# Designing a minibinder against a Cytophagales tetratricopeptide repeat protein

The starting design is a 64-residue minibinder with two helices joined by a loop. Both helices lie against the target, a tetratricopeptide repeat protein from Cytophagales, or possibly one domain of it. All structures and outcomes here are computed, with predicted complexes judged at their interface, and none is measured.

Target sequence: MQEERLKILLQYLEEEPDEPFNIYGVAMEYLNSNPGKALFYLEQLLNEHPDYVPTYYHAAALYFEMEQFERAKEVYKKGIEIAHQKQNNRAYDELKRAYRMFLDEIE

Starting binder sequence: RLSREELEELLRRALEFMRRLFASYSSSGGGGSDDDDAPDFDEFFAFFFDFFDAIIEELAKAEQ

Folding the sequences together gives this model.
Amino acid sequence: MQEERLKILLQYLEEEPDEPFNIYGVAMEYLNSNPGKALFYLEQLLNEHPDYVPTYYHAAALYFEMEQFERAKEVYKKGIEIAHQKQNNRAYDELKRAYRMFLDEIE
Amino acid sequence: RLSREELEELLRRALEFMRRLFASYSSSGGGGSDDDDAPDFDEFFAFFFDFFDAIIEELAKAEQ
Repeated sequence: MQEERLKILLQYLEEEPDEPFNIYGVAMEYLNSNPGKALFYLEQLLNEHPDYVPTYYHAAALYFEMEQFERAKEVYKKGIEIAHQKQNNRAYDELKRAYRMFLDEIE
Repeated sequence: RLSREELEELLRRALEFMRRLFASYSSSGGGGSDDDDAPDFDEFFAFFFDFFDAIIEELAKAEQ
């Protein structure tokens, strides 16, 4: 099941490689099974689509799980900044909440 | 009973619909403070994968 979903998501990514939702979907598919590959695709989003806000939530959480706390902090803060600039109040609130939880966890 | 090709088209249409819904959900500035029931990023994507899996399961049955 997960393998079949991955195949289809990779096909969509091949058809529209510049669509951030397609990159994001592949990253989410790898998130539990191969965190290294998930990070690869999330970092592609950070570099090529820095205005794609959901990236920051998941990339920061993954860096935290990998115990890369300074990188996680940087990514959370950048995501909050981007969400604010885009006036995306829902994403802004969600990222701030996640960032607060992250800070509490590392203290 | 849908053919494999029809199920694959349905899956593509479902993906496009979810992409638009997710974009609309994440870009809404006007109602953000009042909507505590809205799913967060993790919840939305879990729903998306469950929906996607349901269609994939129908595709597997179509091979029989």

The binder's first helix runs past the target's Ile8, Tyr12, Phe21 and Pro54, and its loop passes Arg90. Its phenylalanine-rich second helix stretches from the target's Pro54 across Met28 to Arg5. Each design makes swaps in the running best, initially this starting binder, and is compared with it.

## The side facing the target's Phe21 and Pro54

What comes of changing serine 26 to glutamate and phenylalanine 41 to threonine? Ser26 makes a backbone hydrogen bond with the target's Asn88, while Phe41 rests against its Pro54, Tyr57, Ala91 and Glu94. The design ranks about the same and is not kept. Thr41 gives up most of the ring's contacts, but Glu26 reaches the target's Pro54 and bonds to the Val53 backbone, so a loss and a gain may cancel.

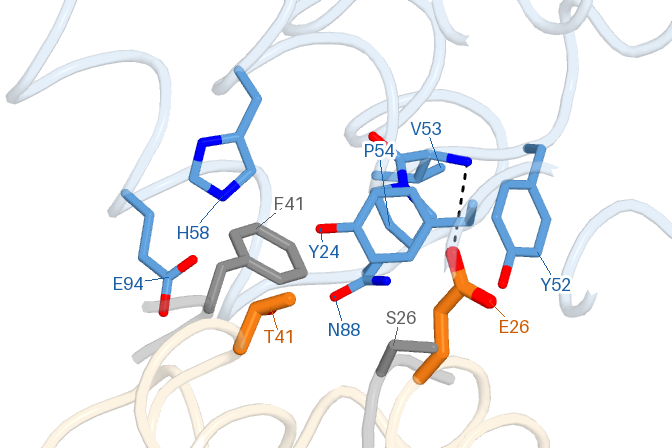
Phenylalanine 41 to threonine and serine 26 to glutamate near the target's Val53, Pro54, Asn88 and Glu94, with old side chains gray, new ones orange and target residues blue. Only one of the repeated predictions is pictured each time, with dashes for its possible hydrogen bonds; the text counts only contacts that most of the models share.

How does the binder fare with arginine 4 to glutamate, arginine 19 to tyrosine, tyrosine 25 to tryptophan and aspartate 42 to glutamate? Arg4 has no lasting contact. Arg19 forms salt bridges with the target's Glu16 and Glu19, Tyr25 leans on its Arg90, and Asp42 hydrogen bonds to its Tyr57. Predicted affinity is lower, and the binder cannot be placed reliably. Removing a positive charge beside two glutamates is one plausible cause.

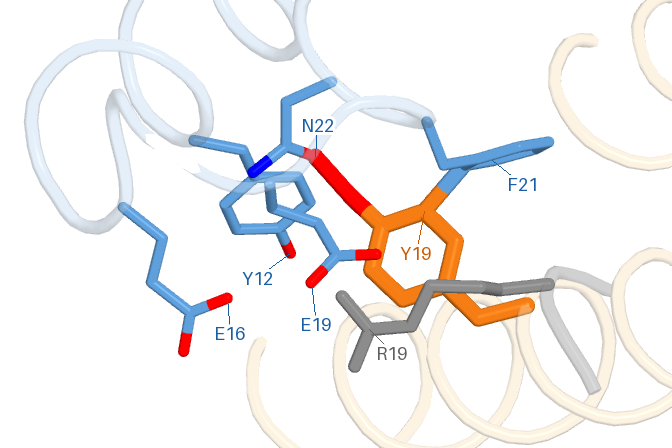
Arginine 19 to tyrosine, with the target's Glu16, Glu19 and Phe21.

What about phenylalanine 22 to glutamate with tyrosine 25 to aspartate? Phe22 nestles among the target's Phe21, Tyr24, Tyr52 and Pro54, and Tyr25 meets its Arg90. This is a far poorer predicted binder, with no dependable binding arrangement. Burying a carboxylate among aromatic rings is probably costly, though either swap could contribute.

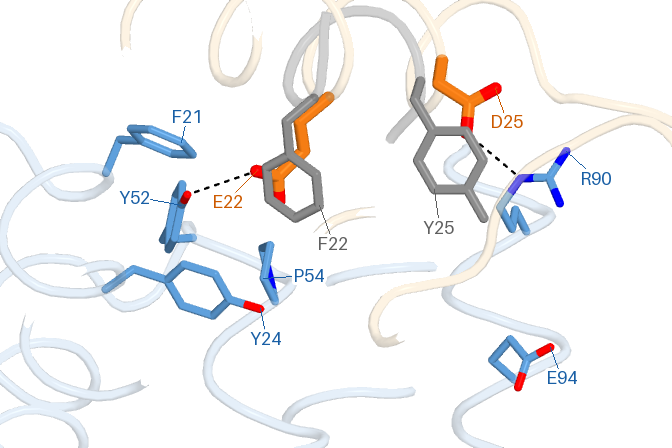
Phenylalanine 22 to glutamate and tyrosine 25 to aspartate, with the target's Phe21, Tyr24, Tyr52, Pro54 and Arg90.

How do phenylalanine 22 to leucine and aspartate 53 to lysine compare? Phe22 fills that aromatic pocket, and Asp53 forms a salt bridge with the target's Arg5. The design ranks far worse, and its position is uncertain. Leucine is hydrophobic but lacks the broad ring, while lysine would put like charges together, so either could be responsible.

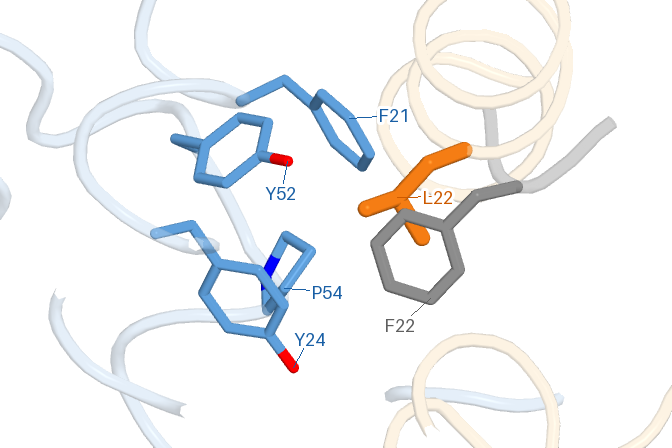
Phenylalanine 22 to leucine, with the target's Phe21, Tyr24, Tyr52 and Pro54.

## The second helix beside the target's Tyr57 and His58

What follows from glutamate 8 to valine and aspartate 42 to phenylalanine? Glu8 makes no consistent contact, whereas Asp42 bonds to the target's Tyr57. The design is predicted to bind worse, without a trustworthy placement. A phenyl ring cannot replace that hydrogen bond, and valine may also weaken the first helix.

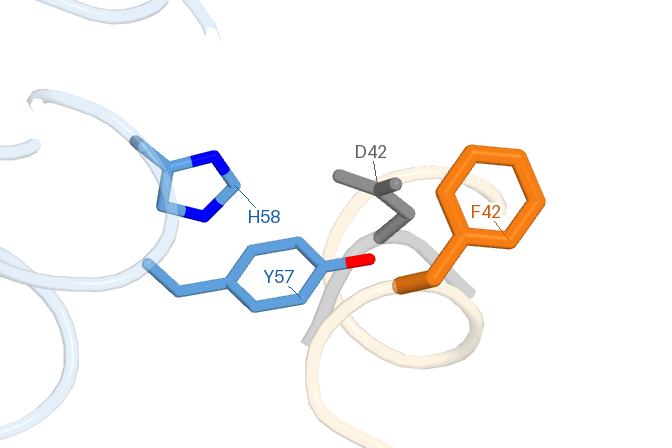
Aspartate 42 to phenylalanine, with the target's Tyr57 and His58.

And aspartate 42 to glycine with aspartate 53 to serine? These acids engage the target's Tyr57 and Arg5, respectively. Predicted affinity is lower, and again the model cannot settle on a complex. Losing polar anchors at both ends of the second helix's binding face may explain it, as may glycine's flexibility.

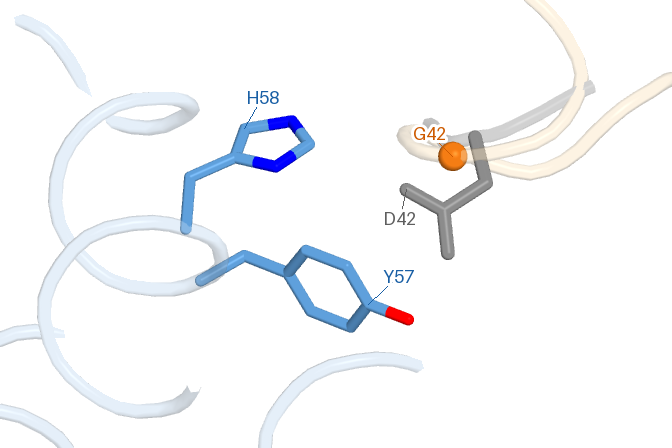
Aspartate 42 to glycine, with the target's Tyr57 and His58.

## The central patch and its flanks

What does leucine 15 to tyrosine do alone? Leu15 sits against the target's Tyr12 and Phe21. The design is a far better predicted binder and becomes the running best. Tyr15 keeps both neighbors, reaches the target's Leu9 and Asn22, and hydrogen bonds to Asn22. The larger ring probably fills space that leucine leaves open. Elsewhere, the binder's Asp42 now bonds to the target's His58, and Phe41 loses its contacts with Tyr57 and Glu94 on the target.

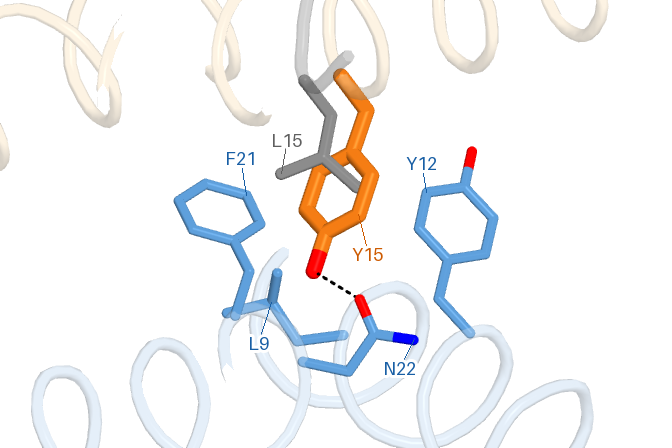
Leucine 15 to tyrosine, with the target's Leu9, Tyr12, Phe21 and Asn22.

What happens with tyrosine 15 to histidine, phenylalanine 45 to arginine, phenylalanine 52 to isoleucine and aspartate 53 to glutamine? Tyr15 occupies the site just described, and Phe45 covers the target's Phe21, Tyr24, Gly25 and Met28. Phe52 touches the target's Arg5 and Ile8, and Asp53 pairs with Arg5. The design ranks far worse. His15 still bonds to the target's Asn22 but misses Leu9, Arg45 retreats to its Met28 and Leu31, and Ile52 loses its Ile8. Gln53 trades the salt bridge for a hydrogen bond. Together the swaps appear to strip away much of the hydrophobic contact.

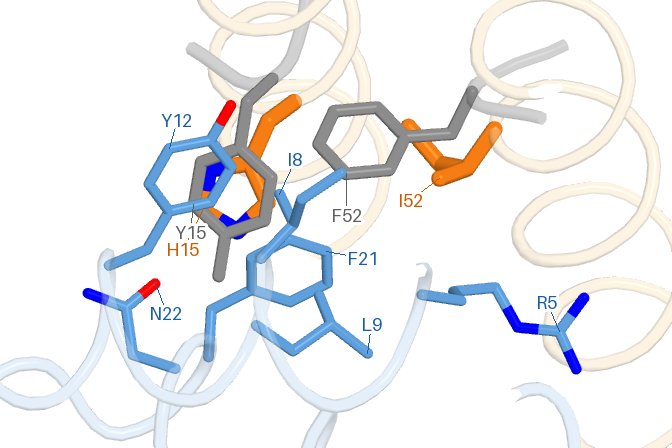
Tyrosine 15 to histidine and phenylalanine 52 to isoleucine, with the target's Arg5, Ile8, Leu9, Tyr12, Phe21 and Asn22.

What is the effect of phenylalanine 41 to leucine and aspartate 42 to asparagine? Phe41 now rests on the target's Pro54, and Asp42 bonds to its His58. Predicted affinity is essentially unchanged, so the running best stays. Both replacements preserve those contacts, suggesting that neither the ring at 41 nor the charge at 42 is essential.

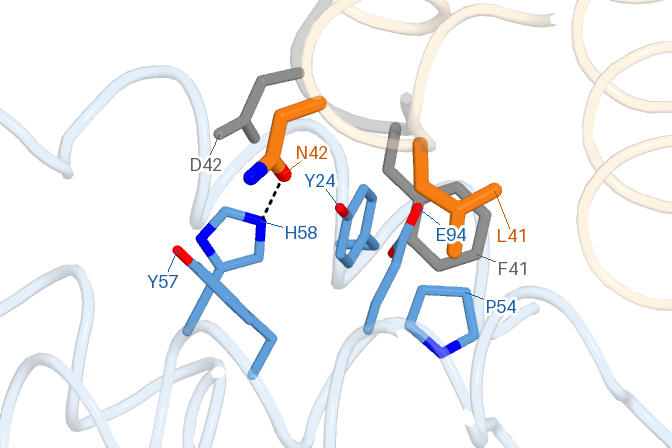
Phenylalanine 41 to leucine and aspartate 42 to asparagine, with the target's Pro54, Tyr57 and His58.

How about leucine 11 to methionine, arginine 12 to tyrosine, arginine 19 to phenylalanine and aspartate 40 to histidine? Leu11 touches the target's Ile8, and Arg12 lies along its Tyr12 while pairing with Glu15. Arg19 lies against the target's Glu19 and Phe21, and Asp40 is near its like-charged Glu94. The design is predicted to bind far worse and has no reliable placement. Taking two positive charges from an acidic stretch of the target is a likely contributor.

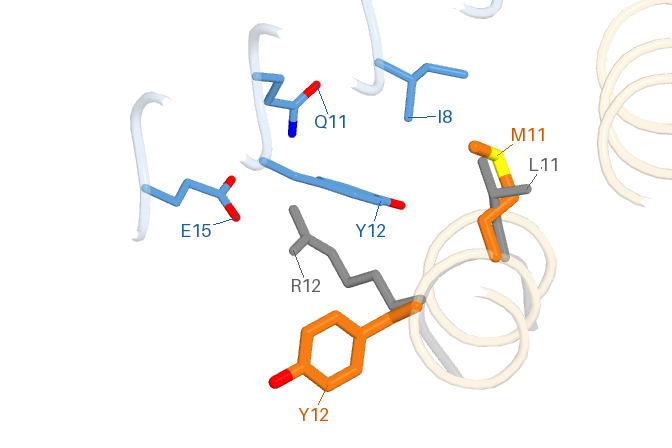
Arginine 12 to tyrosine and leucine 11 to methionine, laid onto the earlier design's pose, with the target's Ile8, Gln11, Tyr12 and Glu15.

What results from phenylalanine 22 to glutamine and phenylalanine 49 to histidine? Phe22 contacts the target's Phe21, Tyr24 and Pro54, while Phe49 spans its Arg5, Leu9 and Met28. This is a poorer predicted binder. Gln22 gains a hydrogen bond to the target's Tyr52 but loses Tyr24, and His49 gains one to its Glu29 but loses Leu9 and Met28. The new bonds apparently fail to repay the lost nonpolar contact.

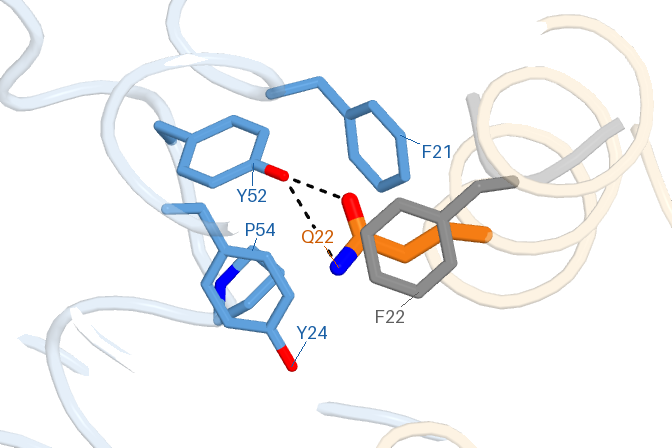
Phenylalanine 22 to glutamine, with the target's Phe21, Tyr24, Tyr52 and Pro54.

## Along the target's first helix

Where do tyrosine 15 to histidine, serine 26 to glutamine, phenylalanine 52 to tyrosine and isoleucine 56 to arginine lead? Tyr15 lies among the target's Leu9, Tyr12, Phe21 and Asn22, and Ser26 meets its Pro54 and Asn88. Phe52 and Ile56 both cover the target's Arg5 and Ile8. Predicted affinity is far lower. Gln26 keeps serine's contacts, but His15 again misses the target's Leu9. Tyr52 shifts toward its Leu9 and Tyr12, and Arg56 touches only its Glu4. The smaller ring at 15 and reduced cover over the target's Ile8 are both plausible causes.

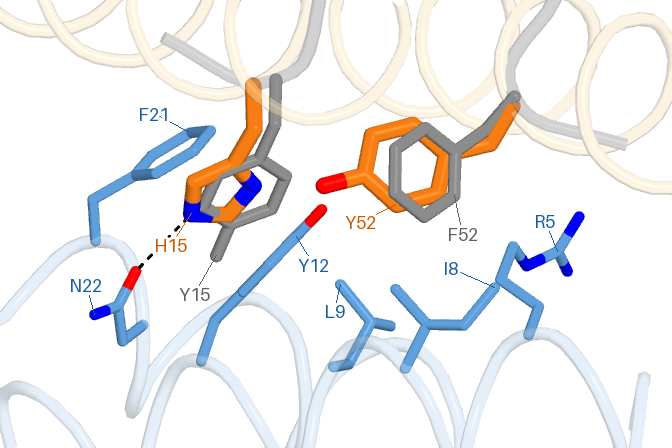
Tyrosine 15 to histidine and phenylalanine 52 to tyrosine, with the target's Arg5, Ile8, Leu9, Tyr12, Phe21 and Asn22.

What does leucine 11 to alanine do by itself? Leu11 rests against the target's Ile8. The design ranks worse. Ala11 falls short of that residue and only grazes the target's Tyr12. With no other swap involved, this suggests that the nonpolar reach of Leu11 matters.

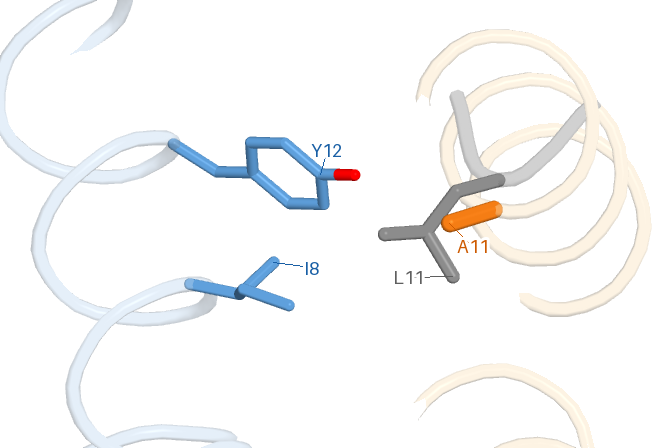
Leucine 11 to alanine, with the target's Ile8 and Tyr12.

## The first helix and the target's loops

How do arginine 19 to lysine and tyrosine 25 to leucine fare? Arg19 lies against the target's Glu19 and Phe21, and Tyr25 against its Arg90. The design is predicted to bind better, and both swaps are carried forward. Lys19 keeps arginine's contacts and restores a salt bridge to the target's Glu16. Leu25 only brushes the target's Asn88, while the binder's Ala38 gains a backbone hydrogen bond with the target's Arg90. The gain could come from better charge pairing, a better seated loop, or both.

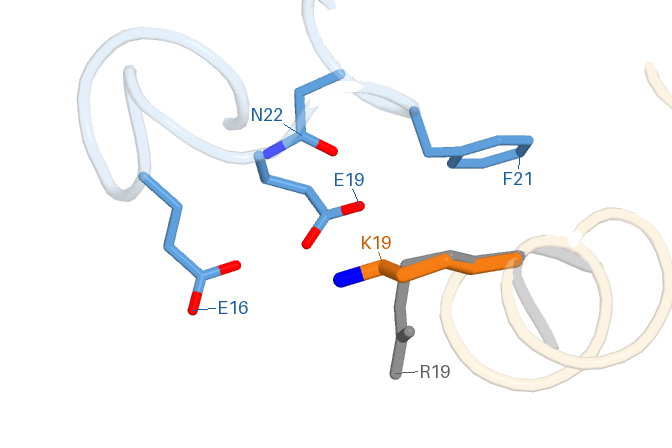
Arginine 19 to lysine, with the target's Glu16, Glu19 and Phe21.

What about serine 28 to aspartate and aspartate 40 to asparagine? Ser28 skims the target's Lys86, Gln87 and Asn88, and Asp40 remains near its Glu94. The design ranks level with the running best and is set aside. Asp28 forms a salt bridge with the target's Lys86, and Asn40 removes a like-charge pairing. Both look helpful, so the contacts do not explain the tie.

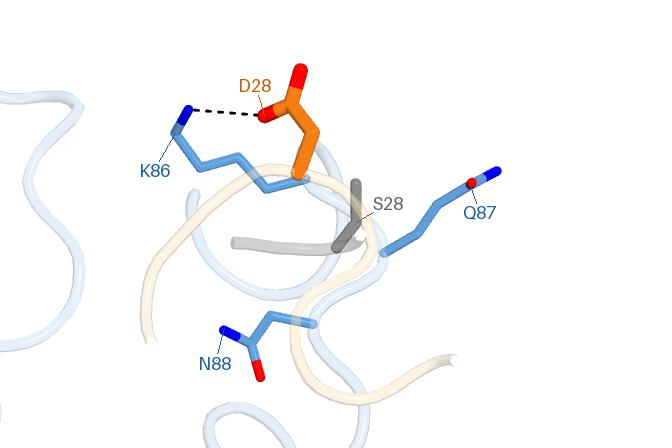
Serine 28 to aspartate, with the target's Lys86, Gln87 and Asn88.

## Where both helices meet the target's Leu9 and Phe21

What happens with tyrosine 15 to phenylalanine? Tyr15 touches the target's Leu9, Tyr12, Phe21 and Asn22, and its hydroxyl bonds to Asn22. Predicted affinity is about the same, and tyrosine stays. Phe15 keeps every neighbor without the hydrogen bond, so the advantage over leucine probably comes from the six-membered ring.

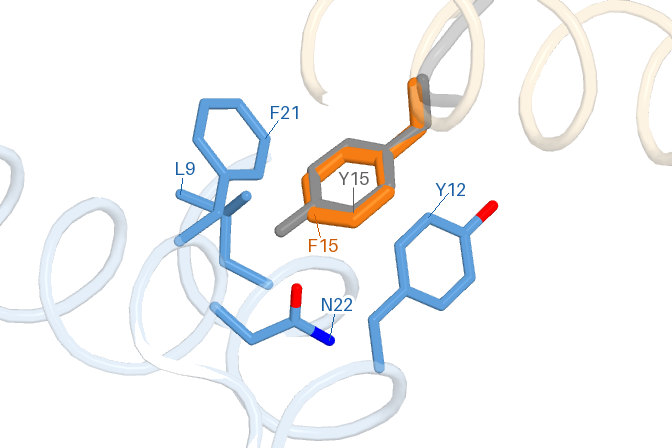
Tyrosine 15 to phenylalanine, with the target's Leu9, Tyr12, Phe21 and Asn22.

What comes of methionine 18 to tyrosine, serine 27 to asparagine, phenylalanine 52 to leucine and glutamate 58 to glutamine? Met18 lightly touches the target's Phe21 and Ser27 its Asn88. Phe52 covers its Arg5 and Ile8, and Glu58 has no regular partner. Predicted affinity is higher, and all four swaps are kept. Asn27 hydrogen bonds to the target's Lys86, and Leu52 sits against its Arg5 and Leu9. The binder's Phe48 also reaches that leucine as Tyr15 leaves it, while Tyr18 and Gln58 add no contacts. The new bond and repacking may both help, but no swap can be credited alone.

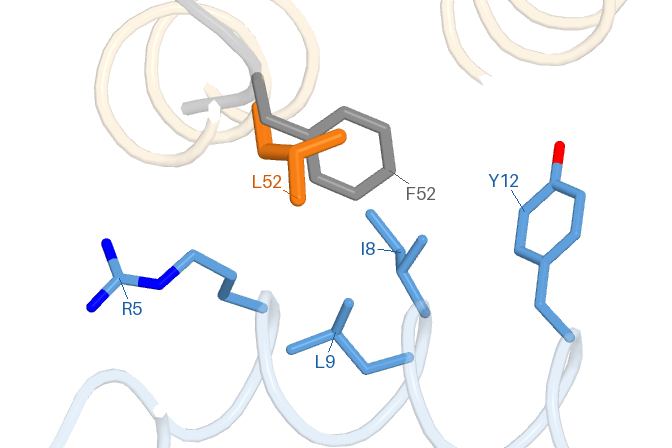
Phenylalanine 52 to leucine, with the target's Arg5, Ile8, Leu9 and Tyr12.

## What the target wants from a binder

That last design is the overall best and ranks far better than the start, with a confidently predicted interface. It carries Tyr15, Tyr18, Lys19, Leu25, Asn27, Leu52 and Gln58.

Final binder sequence: RLSREELEELLRRAYEFYKRLFASLSNSGGGGSDDDDAPDFDEFFAFFFDFLDAIIEQLAKAEQ

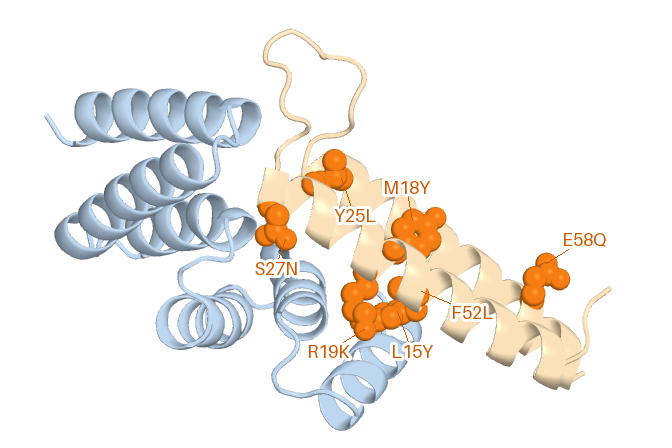
The whole final complex, with the target pale blue, the binder pale orange and side chains that differ from the start as orange spheres.

The predictions favor a broad hydrophobic face centered on the target's Phe21. The clearest preference is for tyrosine or phenylalanine at binder position 15. Phenylalanines at 22, 45 and 49 appear to carry the interface with it, though they are only changed alongside other residues. Leu11 and Ile56 cover the target's Ile8, and leucine is accommodated at 41 and 52.

Around that face, the predictions favor positive side chains at binder positions 12 and 19, facing the target's Glu15, Glu16 and Glu19. They also favor aspartate at 53 opposite its Arg5, and aspartate or asparagine at 42 near its His58. These preferences likewise rest on combined swaps.

The predictions argue against shrinking Leu11 to alanine, replacing the binder's arginines at 12 and 19 with aromatic rings, or trading its central rings for charged or smaller polar side chains. On this target, an added hydrogen bond is not expected to make up for lost hydrophobic contact.